Side-chain substitutions in a helical minibinder against a bacterial ATP-binding protein

The site on this bacterial ATP-binding protein poses a problem of mixed chemistry. Aromatic and aliphatic side chains lie among charged and polar ones, so a binder must cover greasy surface while leaving the neighbouring polar groups with water or suitable partners. All structures and outcomes here come from computed predictions of the interface, not from measured affinities.

Target sequence: MGIVAQHVGKVIGAPPTRILSDITLDIREGEFVSLTGRSGAGKSTLLYLLSSLDKASEGTIEIEGQDVGRMSGEALSRFRNEKMGFVFQFHYLIAELNALENTLLPARKFKQQERRKAHAEKLLERFGLGDKLNRLPRQLSGGEMQRVAIARALVMEPRYVFADEPTGSLDTANGERVINILREANETSGTTVVLVTHEPEFANLAKRQIHLRDGRVV

Starting binder sequence: MRDDDDDDDDEDEYYQKLVMKLIQSIKDKFIKKFKDQISKNGSDDSLLKIILILKKMIKHMKFILNILL

The two are predicted to dock like this:
């Protein structure tokens, strides 16, 4: 299965401004897809709709056969926790928690943190942070903090990862490392990856690009 | 070391406090962006830019509340 959008539109504000028009697309399970286009073309808005962080104004979005616009808030919250990982440009780590504790945050929601601890440690080790599990965010570089955020996104072993400009605050070397982590999740675990980036070299690593212009797929 | 339900409740409350503190810091950063946008463009700013900043804040707060907590 995967993600299916049919005739999706998004309008914001008063007076209303149309951000997305008549988006019809599908993203199959196991794909690595990038959303591309100029700044202001609607890429992040579309990503938030496809991940249920925002509601469409028009049309339908189904994820794994479920119309997310009709799900209750509680059901949707559990669905996101179990099925989805999120990576943003900013890491949003909790300053008072070490790398391992930050990685385990999604697992705490339904009390899985003890069960998931070994997996969280393995993720951090794979990401070059095996000797830094007990470091606070202020003791980590920006690239290291972002890799903790990716470990956090992966700790529940989600079927989908949504990444919104995950390299936007990083130098080239750290950016490449972040993208390669997402590629490995897709290639070895079959994780569906939806990436928003304005950087062509990273967009081209996705097997498929969906290009947006003025709120429309072109 | 799963001895007591009270210990679990206290730990959950601690993590909830920390997540709410992160949410407050995000709000503060976006409020600063609002003030900066208004200052640079005056009182006749494009309402769309302000609305997009608000929407971004709400989506990131939804992430914090629904996925981290």
């Amino acid at each position: 299965m995967g993600i299916v959008a049919q005739h999706v539109g998004k309008v914001i504000g008063a007076p209303p401004t149309r951000i997305l028009s008549d988006i019809t697309l599908d993203i199959r399970e196991g794909e690595f897809v990038s959303l591309t286009g100029r700044s202001g073309a609607g890429k992040s808005t579309l990503l938030y709709l496809l991940s249920s962080l925002d509601k469409a104004s028009e049309g339908t979005i189904e994820i794994e056969g479920q119309d997310v616009g009709r799900m209750s808030g509680e059901a949707l919250s559990r669905f996101r926790n179990e099925k989805m990982g999120f990576v943003f440009q900013f890491h949003y780590l909790i300053a008072e928690l070490n790398a391992l504790e930050n990685t385990l945050l999604p697992a705490r929601k339904f009390k899985q943190q003890e069960r998931r601890k070994a997996h969280a440690e393995k993720l951090l080790e794979r990401f070059g942070l095996g000797d830094k599990l007990n470091r606070l965010p202020r003791q980590l570089s920006g690239g290291e903090m972002q890799r903790v955020a990716i470990a956090r996104a992966l700790v529940m072993e989600p079927r989908y990862v949504f990444a919104d400009e995950p390299t936007g605050s990083l130098d080239t070397a750290n950016g490449e490392r972040v993208i390669n982590i997402l590629r490995e999740a897709n290639e070895t675990s079959g994780t569906t990856v939806v990436l928003v980036t304005h950087e062509p070299e990273f967009a081209n690593l996705a097997k498929r690009q969906i290009h947006l212009r003025d709120g429309r797929v072109v | 070391m799963r001895d007591d339900d009270d210990d679990d409740d206290d730990e959950d409350e601690y993590y909830q406090k920390l997540v709410m503190k992160l949410i407050q810091s995000i709000k503060d950063k976006f409020i600063k962006k609002f003030k900066d946008q208004i200052s640079k463009n005056g009182s006749d700013d494009s309402l769309l830019k302000i609305i997009l900043i608000l929407k971004k804040m709400i989506k990131h707060m939804k992430f914090i509340l629904n996925i981290l907590l």

The 69-residue binder meets the target with two helices. The first runs past target Arg108, Leu97, Glu96, Ile94 and Tyr92. The second extends from target Ile12, past Tyr48 and Asp54, to Phe86, Phe88 and Arg152. Each round modifies the current lead, initially the starting design, and is judged against it. Substitutions always refer to the binder.

Round 1 changes lysine 21 to arginine, which is predicted to be tolerated. Either side chain forms a salt bridge from the first helix to target Glu96, so the two positive groups appear interchangeable. Binder Lys62 loses its hydrogen bond to the backbone of target Leu53 without evident cost. The lead is unchanged.

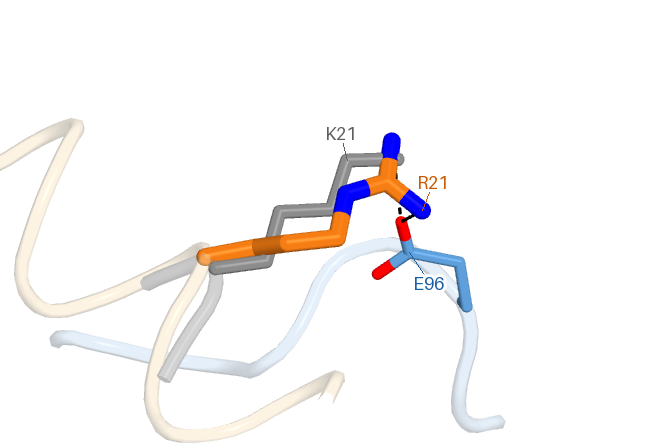
Lysine 21 to arginine beside target Glu96, with the old side chain in gray, the new one in orange and target residues in blue. Only one of the repeated predictions is pictured each time, with dashes for its possible hydrogen bonds; the text goes by what most predictions agree on, which may be fewer bonds.

Round 2 converts lysine 29 to tyrosine, and the ranking stays about level. This first-helix lysine only grazes target Phe90, and the tyrosine finds no stable partner, despite the possibility of aromatic packing. It is not retained.

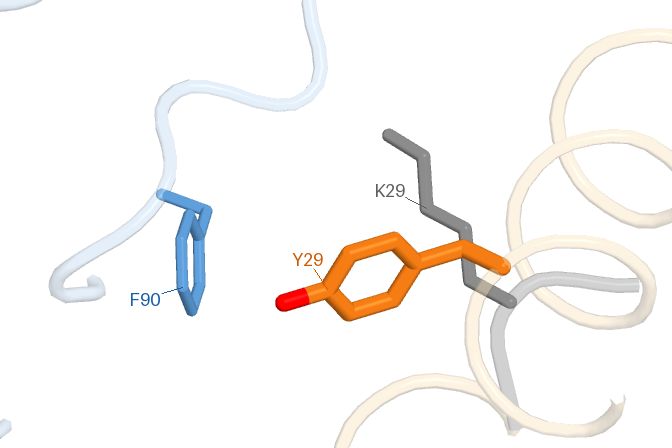
Lysine 29 to tyrosine, shown with target Phe90.

In round 3, glutamate 11 to methionine with leucine 18 to asparagine is predicted to be damaging, and both are dropped. Met11 cannot reproduce the glutamate's salt bridge to target Arg108. Asn18 still meets target Ile94 and Glu96 but loses Leu97, placing a polar amide on a largely nonpolar patch. Either first-helix change could be responsible.

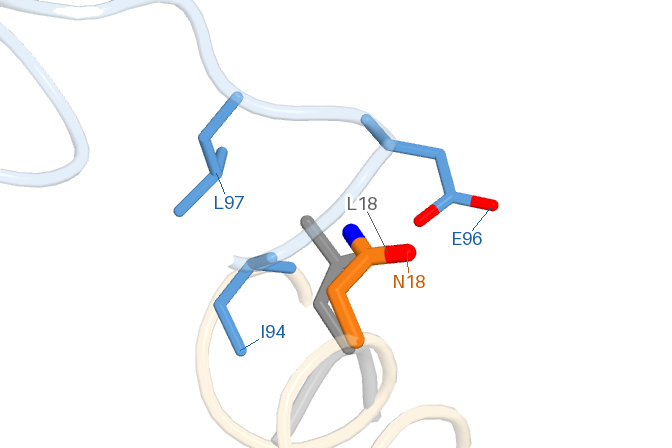
Leucine 18 to asparagine among target Ile94, Glu96 and Leu97.

Round 4 combines leucine 22 to isoleucine with isoleucine 51 to phenylalanine. The variant ranks far lower and is discarded. In the lead, binder Leu22 rests against target Tyr92, and binder Ile51, on the second helix, against target Ile12 and Gly13. The variant cannot be placed reliably on the target, so contacts offer no explanation. Altered branching or added bulk might disturb the fit.

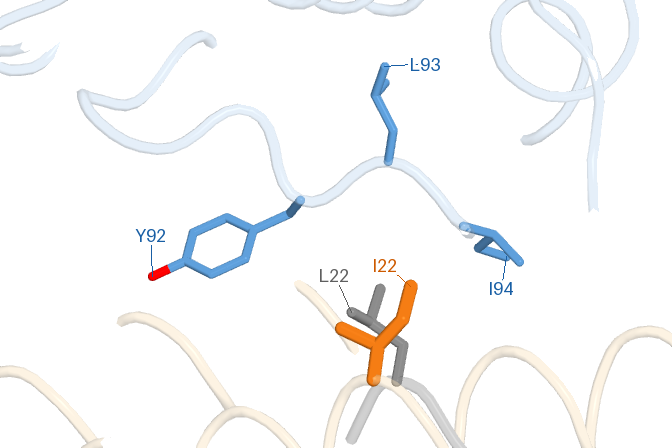
Leucine 22 to isoleucine, with target Tyr92, Leu93 and Ile94.

Round 5 introduces tyrosine 15 to tryptophan and histidine 60 to isoleucine, and is predicted to bind more weakly. Trp15 keeps the tyrosine's packing against target Leu97, Leu105 and Arg108. On the second helix, Ile60 gives up the histidine's hydrogen bonds to target Tyr48 and Tyr92 and its contact with Phe88, while binder Ile64 also parts from Tyr92. Losing the polar ring is the likelier cause, though it is not tested alone. The lead stands.

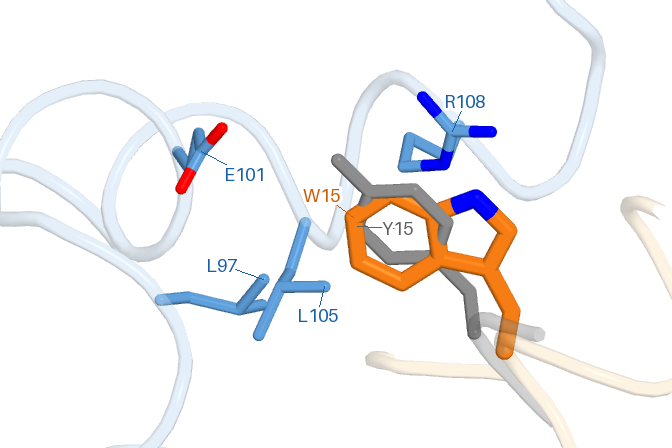
Tyrosine 15 to tryptophan, with target Leu97, Glu101, Leu105 and Arg108.

Round 6 pairs glutamate 11 to asparagine with leucine 69 to phenylalanine, a combination predicted to be neutral and not adopted. Asn11 loses the salt bridge to target Arg108, while the terminal Phe69 gains a hydrogen bond to target Lys109 through its backbone. Unless these effects cancel, the bridge is dispensable, which points toward position 18 as the problem in round 3.

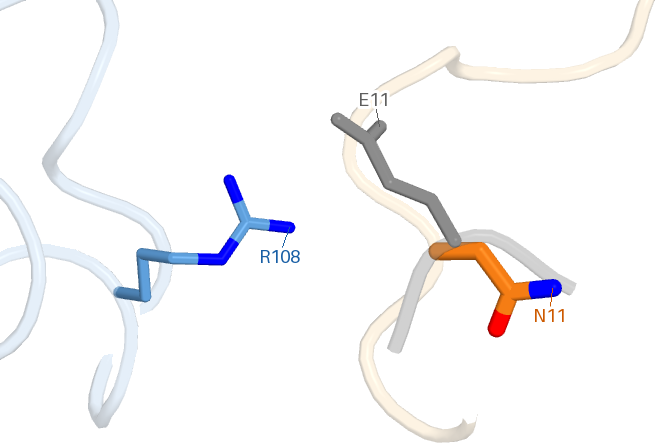
Glutamate 11 to asparagine near target Arg108.

In round 7, arginine 2 to tyrosine and leucine 47 to isoleucine leave the ranking essentially unchanged. Position 2 lies in the binder's opening loop and position 47 in its second helix. Neither engages the target consistently before or after, and the lead stays as it is.

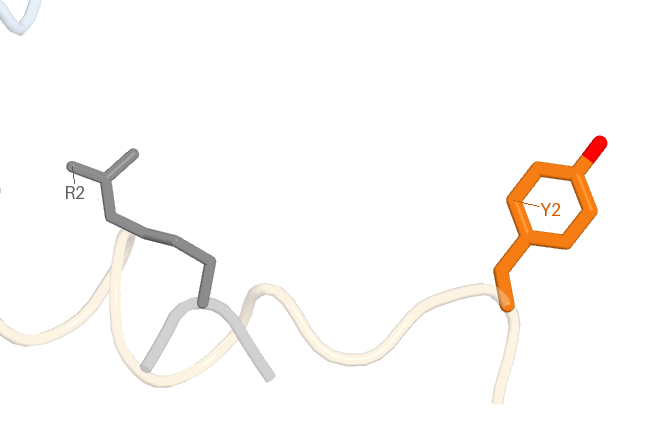
Arginine 2 to tyrosine, with the old binder laid onto the new pose and no target residue near enough to draw.

Round 8, isoleucine 64 to leucine, is predicted to be tolerated. Both isomers lie against target Tyr92, suggesting that this second-helix position accepts nonpolar bulk of either shape. Isoleucine stays.

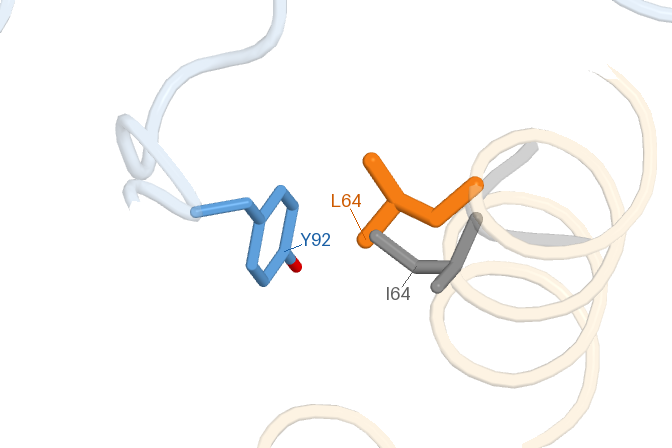
Isoleucine 64 to leucine beside target Tyr92.

Round 9 takes asparagine 66 to phenylalanine, with no real shift in rank. Near the end of the second helix, the ring still lies against target Arg80 but cannot make the amide's hydrogen bond to it. The backbone bond to target Lys109 survives, and binder Lys55 gains a salt bridge to target Asp54. These exchanges may balance, and the substitution is set aside.

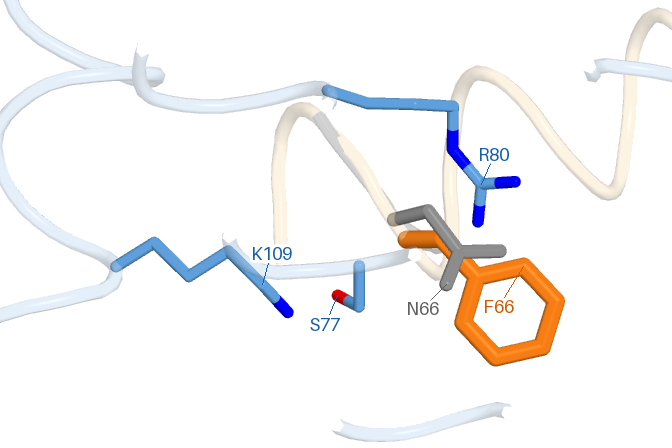
Asparagine 66 to phenylalanine, with target Ser77, Arg80 and Lys109.

Round 10 changes lysine 55 to tyrosine and is predicted to bind more tightly. The lysine, on the second helix, touches target Ile12 but holds its positive charge close to target Lys10. The tyrosine spreads across target Lys10, Ile12, Thr45, Tyr48 and Asp54, and forms a hydrogen bond to Asp54. Relief of repulsion and broader packing plausibly both contribute. Binder Lys29 and His60 also settle against target Phe90 and Tyr48, respectively. This variant becomes the current lead.

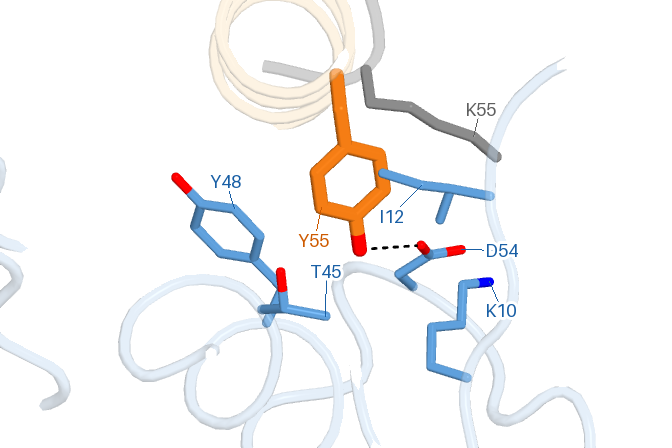
Lysine 55 to tyrosine among target Lys10, Ile12, Thr45, Tyr48 and Asp54.

In round 11, phenylalanine 63 to tryptophan with isoleucine 67 to threonine is predicted to be advantageous. Both sit late in the second helix. The larger indole keeps the phenylalanine's contacts with target Phe86 and Phe88 and also reaches Leu53 and Tyr92. Thr67 trades packing on target Phe86 for contact with Pro106 and a hydrogen bond to Asn81. Fuller coverage of the hydrophobic surface and a polar partner at its edge could each help. Both substitutions enter the lead.

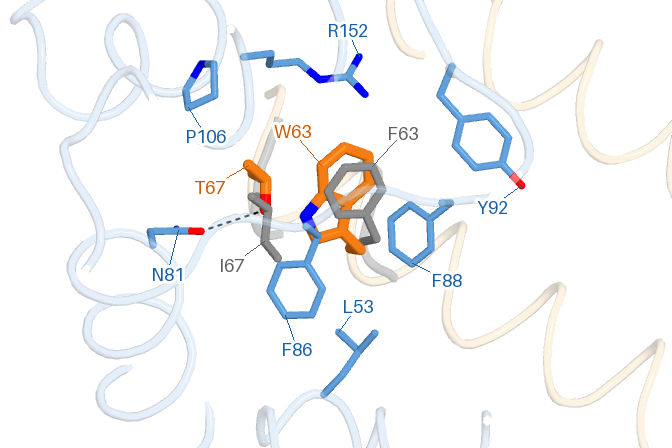
Phenylalanine 63 to tryptophan and isoleucine 67 to threonine, with target Leu53, Asn81, Phe86, Phe88, Tyr92, Pro106 and Arg152.

Round 12 makes glutamate 11 to aspartate and tryptophan 63 to phenylalanine. It ranks lower and is not kept. The shorter Asp11 loses the salt bridge to target Arg108, as does binder Asp12, while Phe63 no longer reaches target Leu53 or Tyr92. Since round 6 tolerates losing the bridge from position 11, the smaller ring is the stronger suspect, although the effects are not separated.

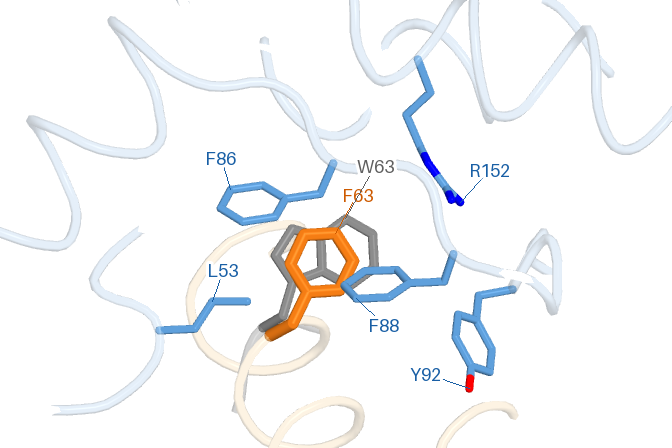
Tryptophan 63 to phenylalanine, with target Leu53, Phe86, Phe88, Tyr92 and Arg152.

Round 13 brings lysine 21 to leucine and lysine 29 to proline, which together are predicted to be severely damaging. Leu21 replaces the salt bridge to target Glu96 with packing against Ile94 and Glu96. Pro29 still touches target Phe90, but proline lacks the amide hydrogen needed within a helix. Contacts shift further along the first helix, where binder Tyr15 loses target Leu97 and Asp12 loses Arg108. Helix distortion, the missing charge or both may be responsible, and the pair is rejected.

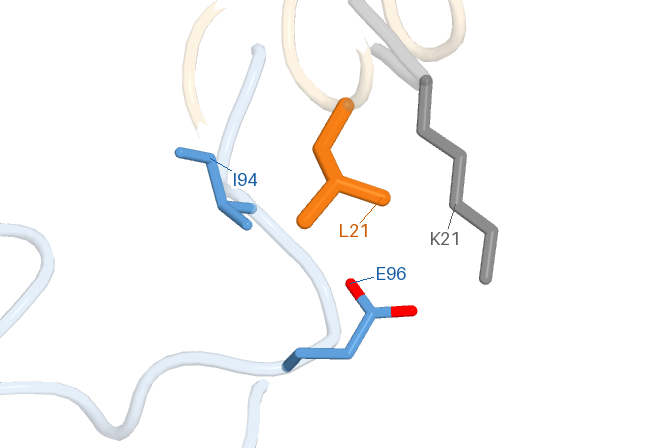
Lysine 21 to leucine beside target Ile94 and Glu96.

With leucine 18 to lysine and valine 19 to isoleucine, round 14 is predicted to bind more weakly. Position 19 only brushes target Ile94 in either form. Lys18, like the earlier asparagine, keeps target Ile94 and Glu96 but loses Leu97, again suggesting a preference for a nonpolar residue. The hydrogen bonds from binder residues 66 and 67 to target Asn81 also disappear. Neither substitution is kept.

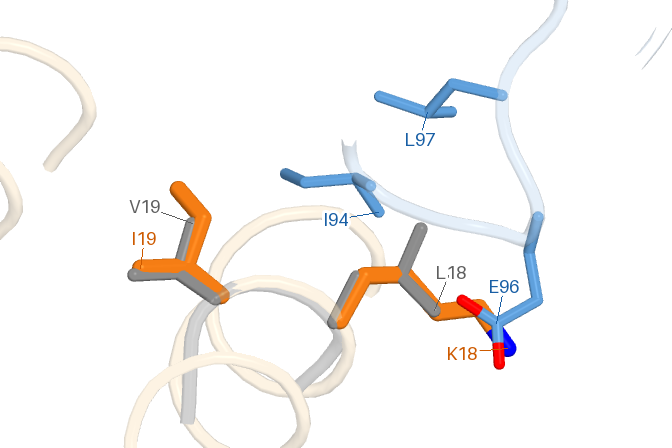
Leucine 18 to lysine and valine 19 to isoleucine, with target Ile94, Glu96 and Leu97.

Round 15, lysine 33 to leucine plus leucine 69 to glutamate, ranks about level with the lead and does not replace it. Position 33, on the first helix, loses only a marginal contact with target Phe90. Glu69 bonds to target Lys109 through its backbone, as Phe69 does, so the terminal side chain seems to matter little.

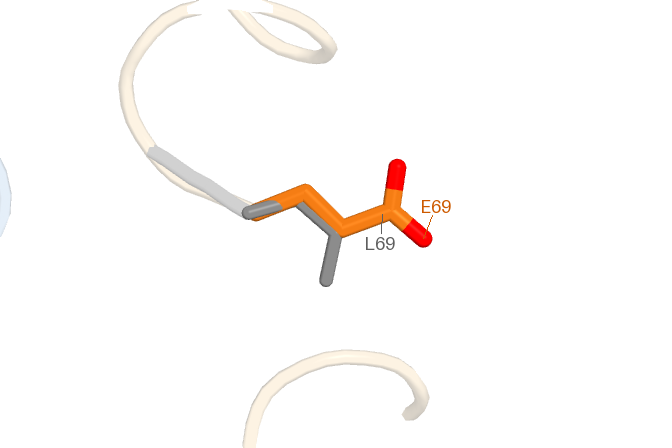
Leucine 69 to glutamate, with no target residue close enough to be drawn.

In round 16, leucine 18 to isoleucine and tyrosine 55 to phenylalanine are predicted to be tolerated. Ile18 preserves contact with target Ile94, Glu96 and Leu97. Phe55 loses target Thr45 and the hydrogen bond to Asp54, yet still covers Lys10, Ile12, Tyr48 and Asp54. The benefit in round 10 therefore probably owes more to an uncharged ring than to its hydroxyl. The lead keeps leucine and tyrosine.

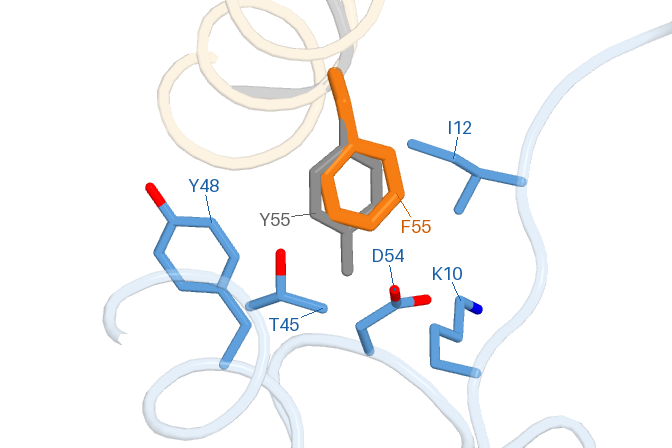
Tyrosine 55 to phenylalanine among target Lys10, Ile12, Thr45, Tyr48 and Asp54.

Round 17 combines lysine 59 to methionine with leucine 68 to tyrosine, and ranks higher. Met59 gives up a salt bridge to target Asp54 but keeps the packing against Tyr48, Leu53 and Asp54. At the end of the second helix, where Leu68 rests on target Leu105, Tyr68 also reaches Ile94 and Arg152 and forms hydrogen bonds to Arg152 and the backbone of Tyr92. Binder Trp63 gains contact with Arg152, while Thr67 loses its bond to Asn81. The tyrosine's new interactions are a plausible source of the gain, though methionine may contribute. Both are carried forward.

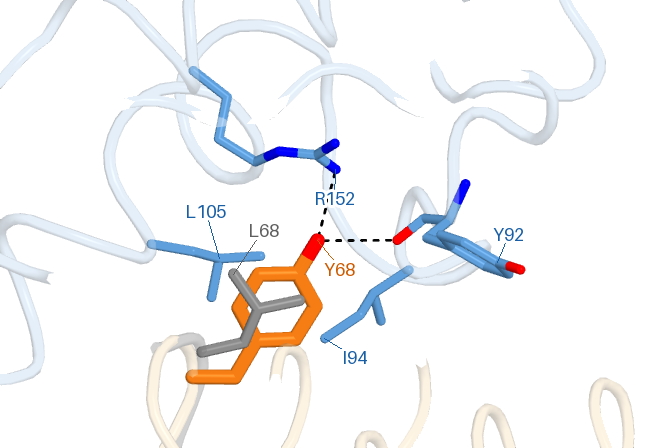
Leucine 68 to tyrosine, with target Tyr92, Ile94, Leu105 and Arg152.

Round 18 makes phenylalanine 30 to tyrosine and leucine 47 to glutamine, with a neutral predicted effect. Either ring at position 30, on the first helix, only skims target Tyr92, and position 47 remains without a stable target partner. Neither is adopted.

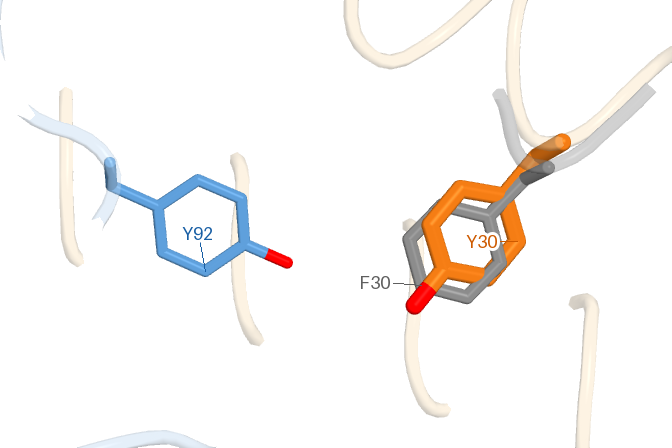
Phenylalanine 30 to tyrosine near target Tyr92.

The best design is the lead from round 17, carrying Tyr55, Met59, Trp63, Thr67 and Tyr68, all on the second helix. It ranks far higher than the starting design, and its interface is predicted with confidence.

Final binder sequence: MRDDDDDDDDEDEYYQKLVMKLIQSIKDKFIKKFKDQISKNGSDDSLLKIILILYKMIMHMKWILNTYL

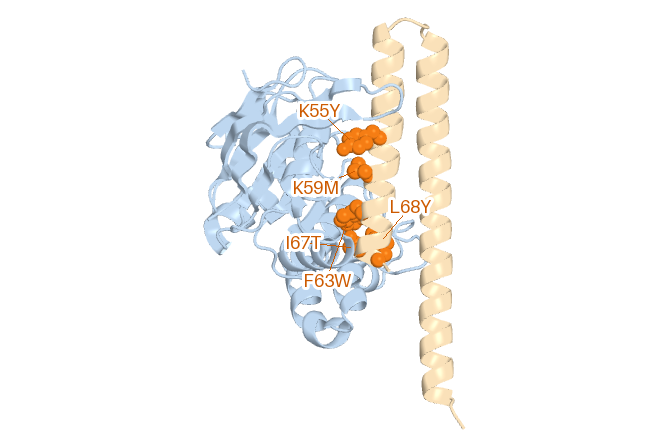
The final complex, with the target in pale blue, the binder in pale orange and side chains that differ from the start as orange spheres.

The predictions favor aromatic side chains along the binder's second helix: an uncharged ring at 55 against target Ile12 and Tyr48, tryptophan at 63 over target Leu53, Phe86 and Phe88, and tyrosine at 68 bonding to target Arg152 and the Tyr92 backbone. Met59 and Thr67 accompany these gains without being tested alone. The predictions also support keeping binder His60 bonded to target Tyr48 and Tyr92, with leucine or isoleucine at 64. On the first helix, they favor Tyr15 against target Leu97, Leu105 and Arg108, leucine or isoleucine at 18, and a positive residue at 21 facing target Glu96. Binder positions 2, 33, 47 and 69 appear permissive. The predictions argue against lysine at 55 beside target Lys10 and, from paired substitutions only, against polar residues at 18, a smaller ring at 63, proline within the first helix, and isoleucine at 22 together with phenylalanine at 51.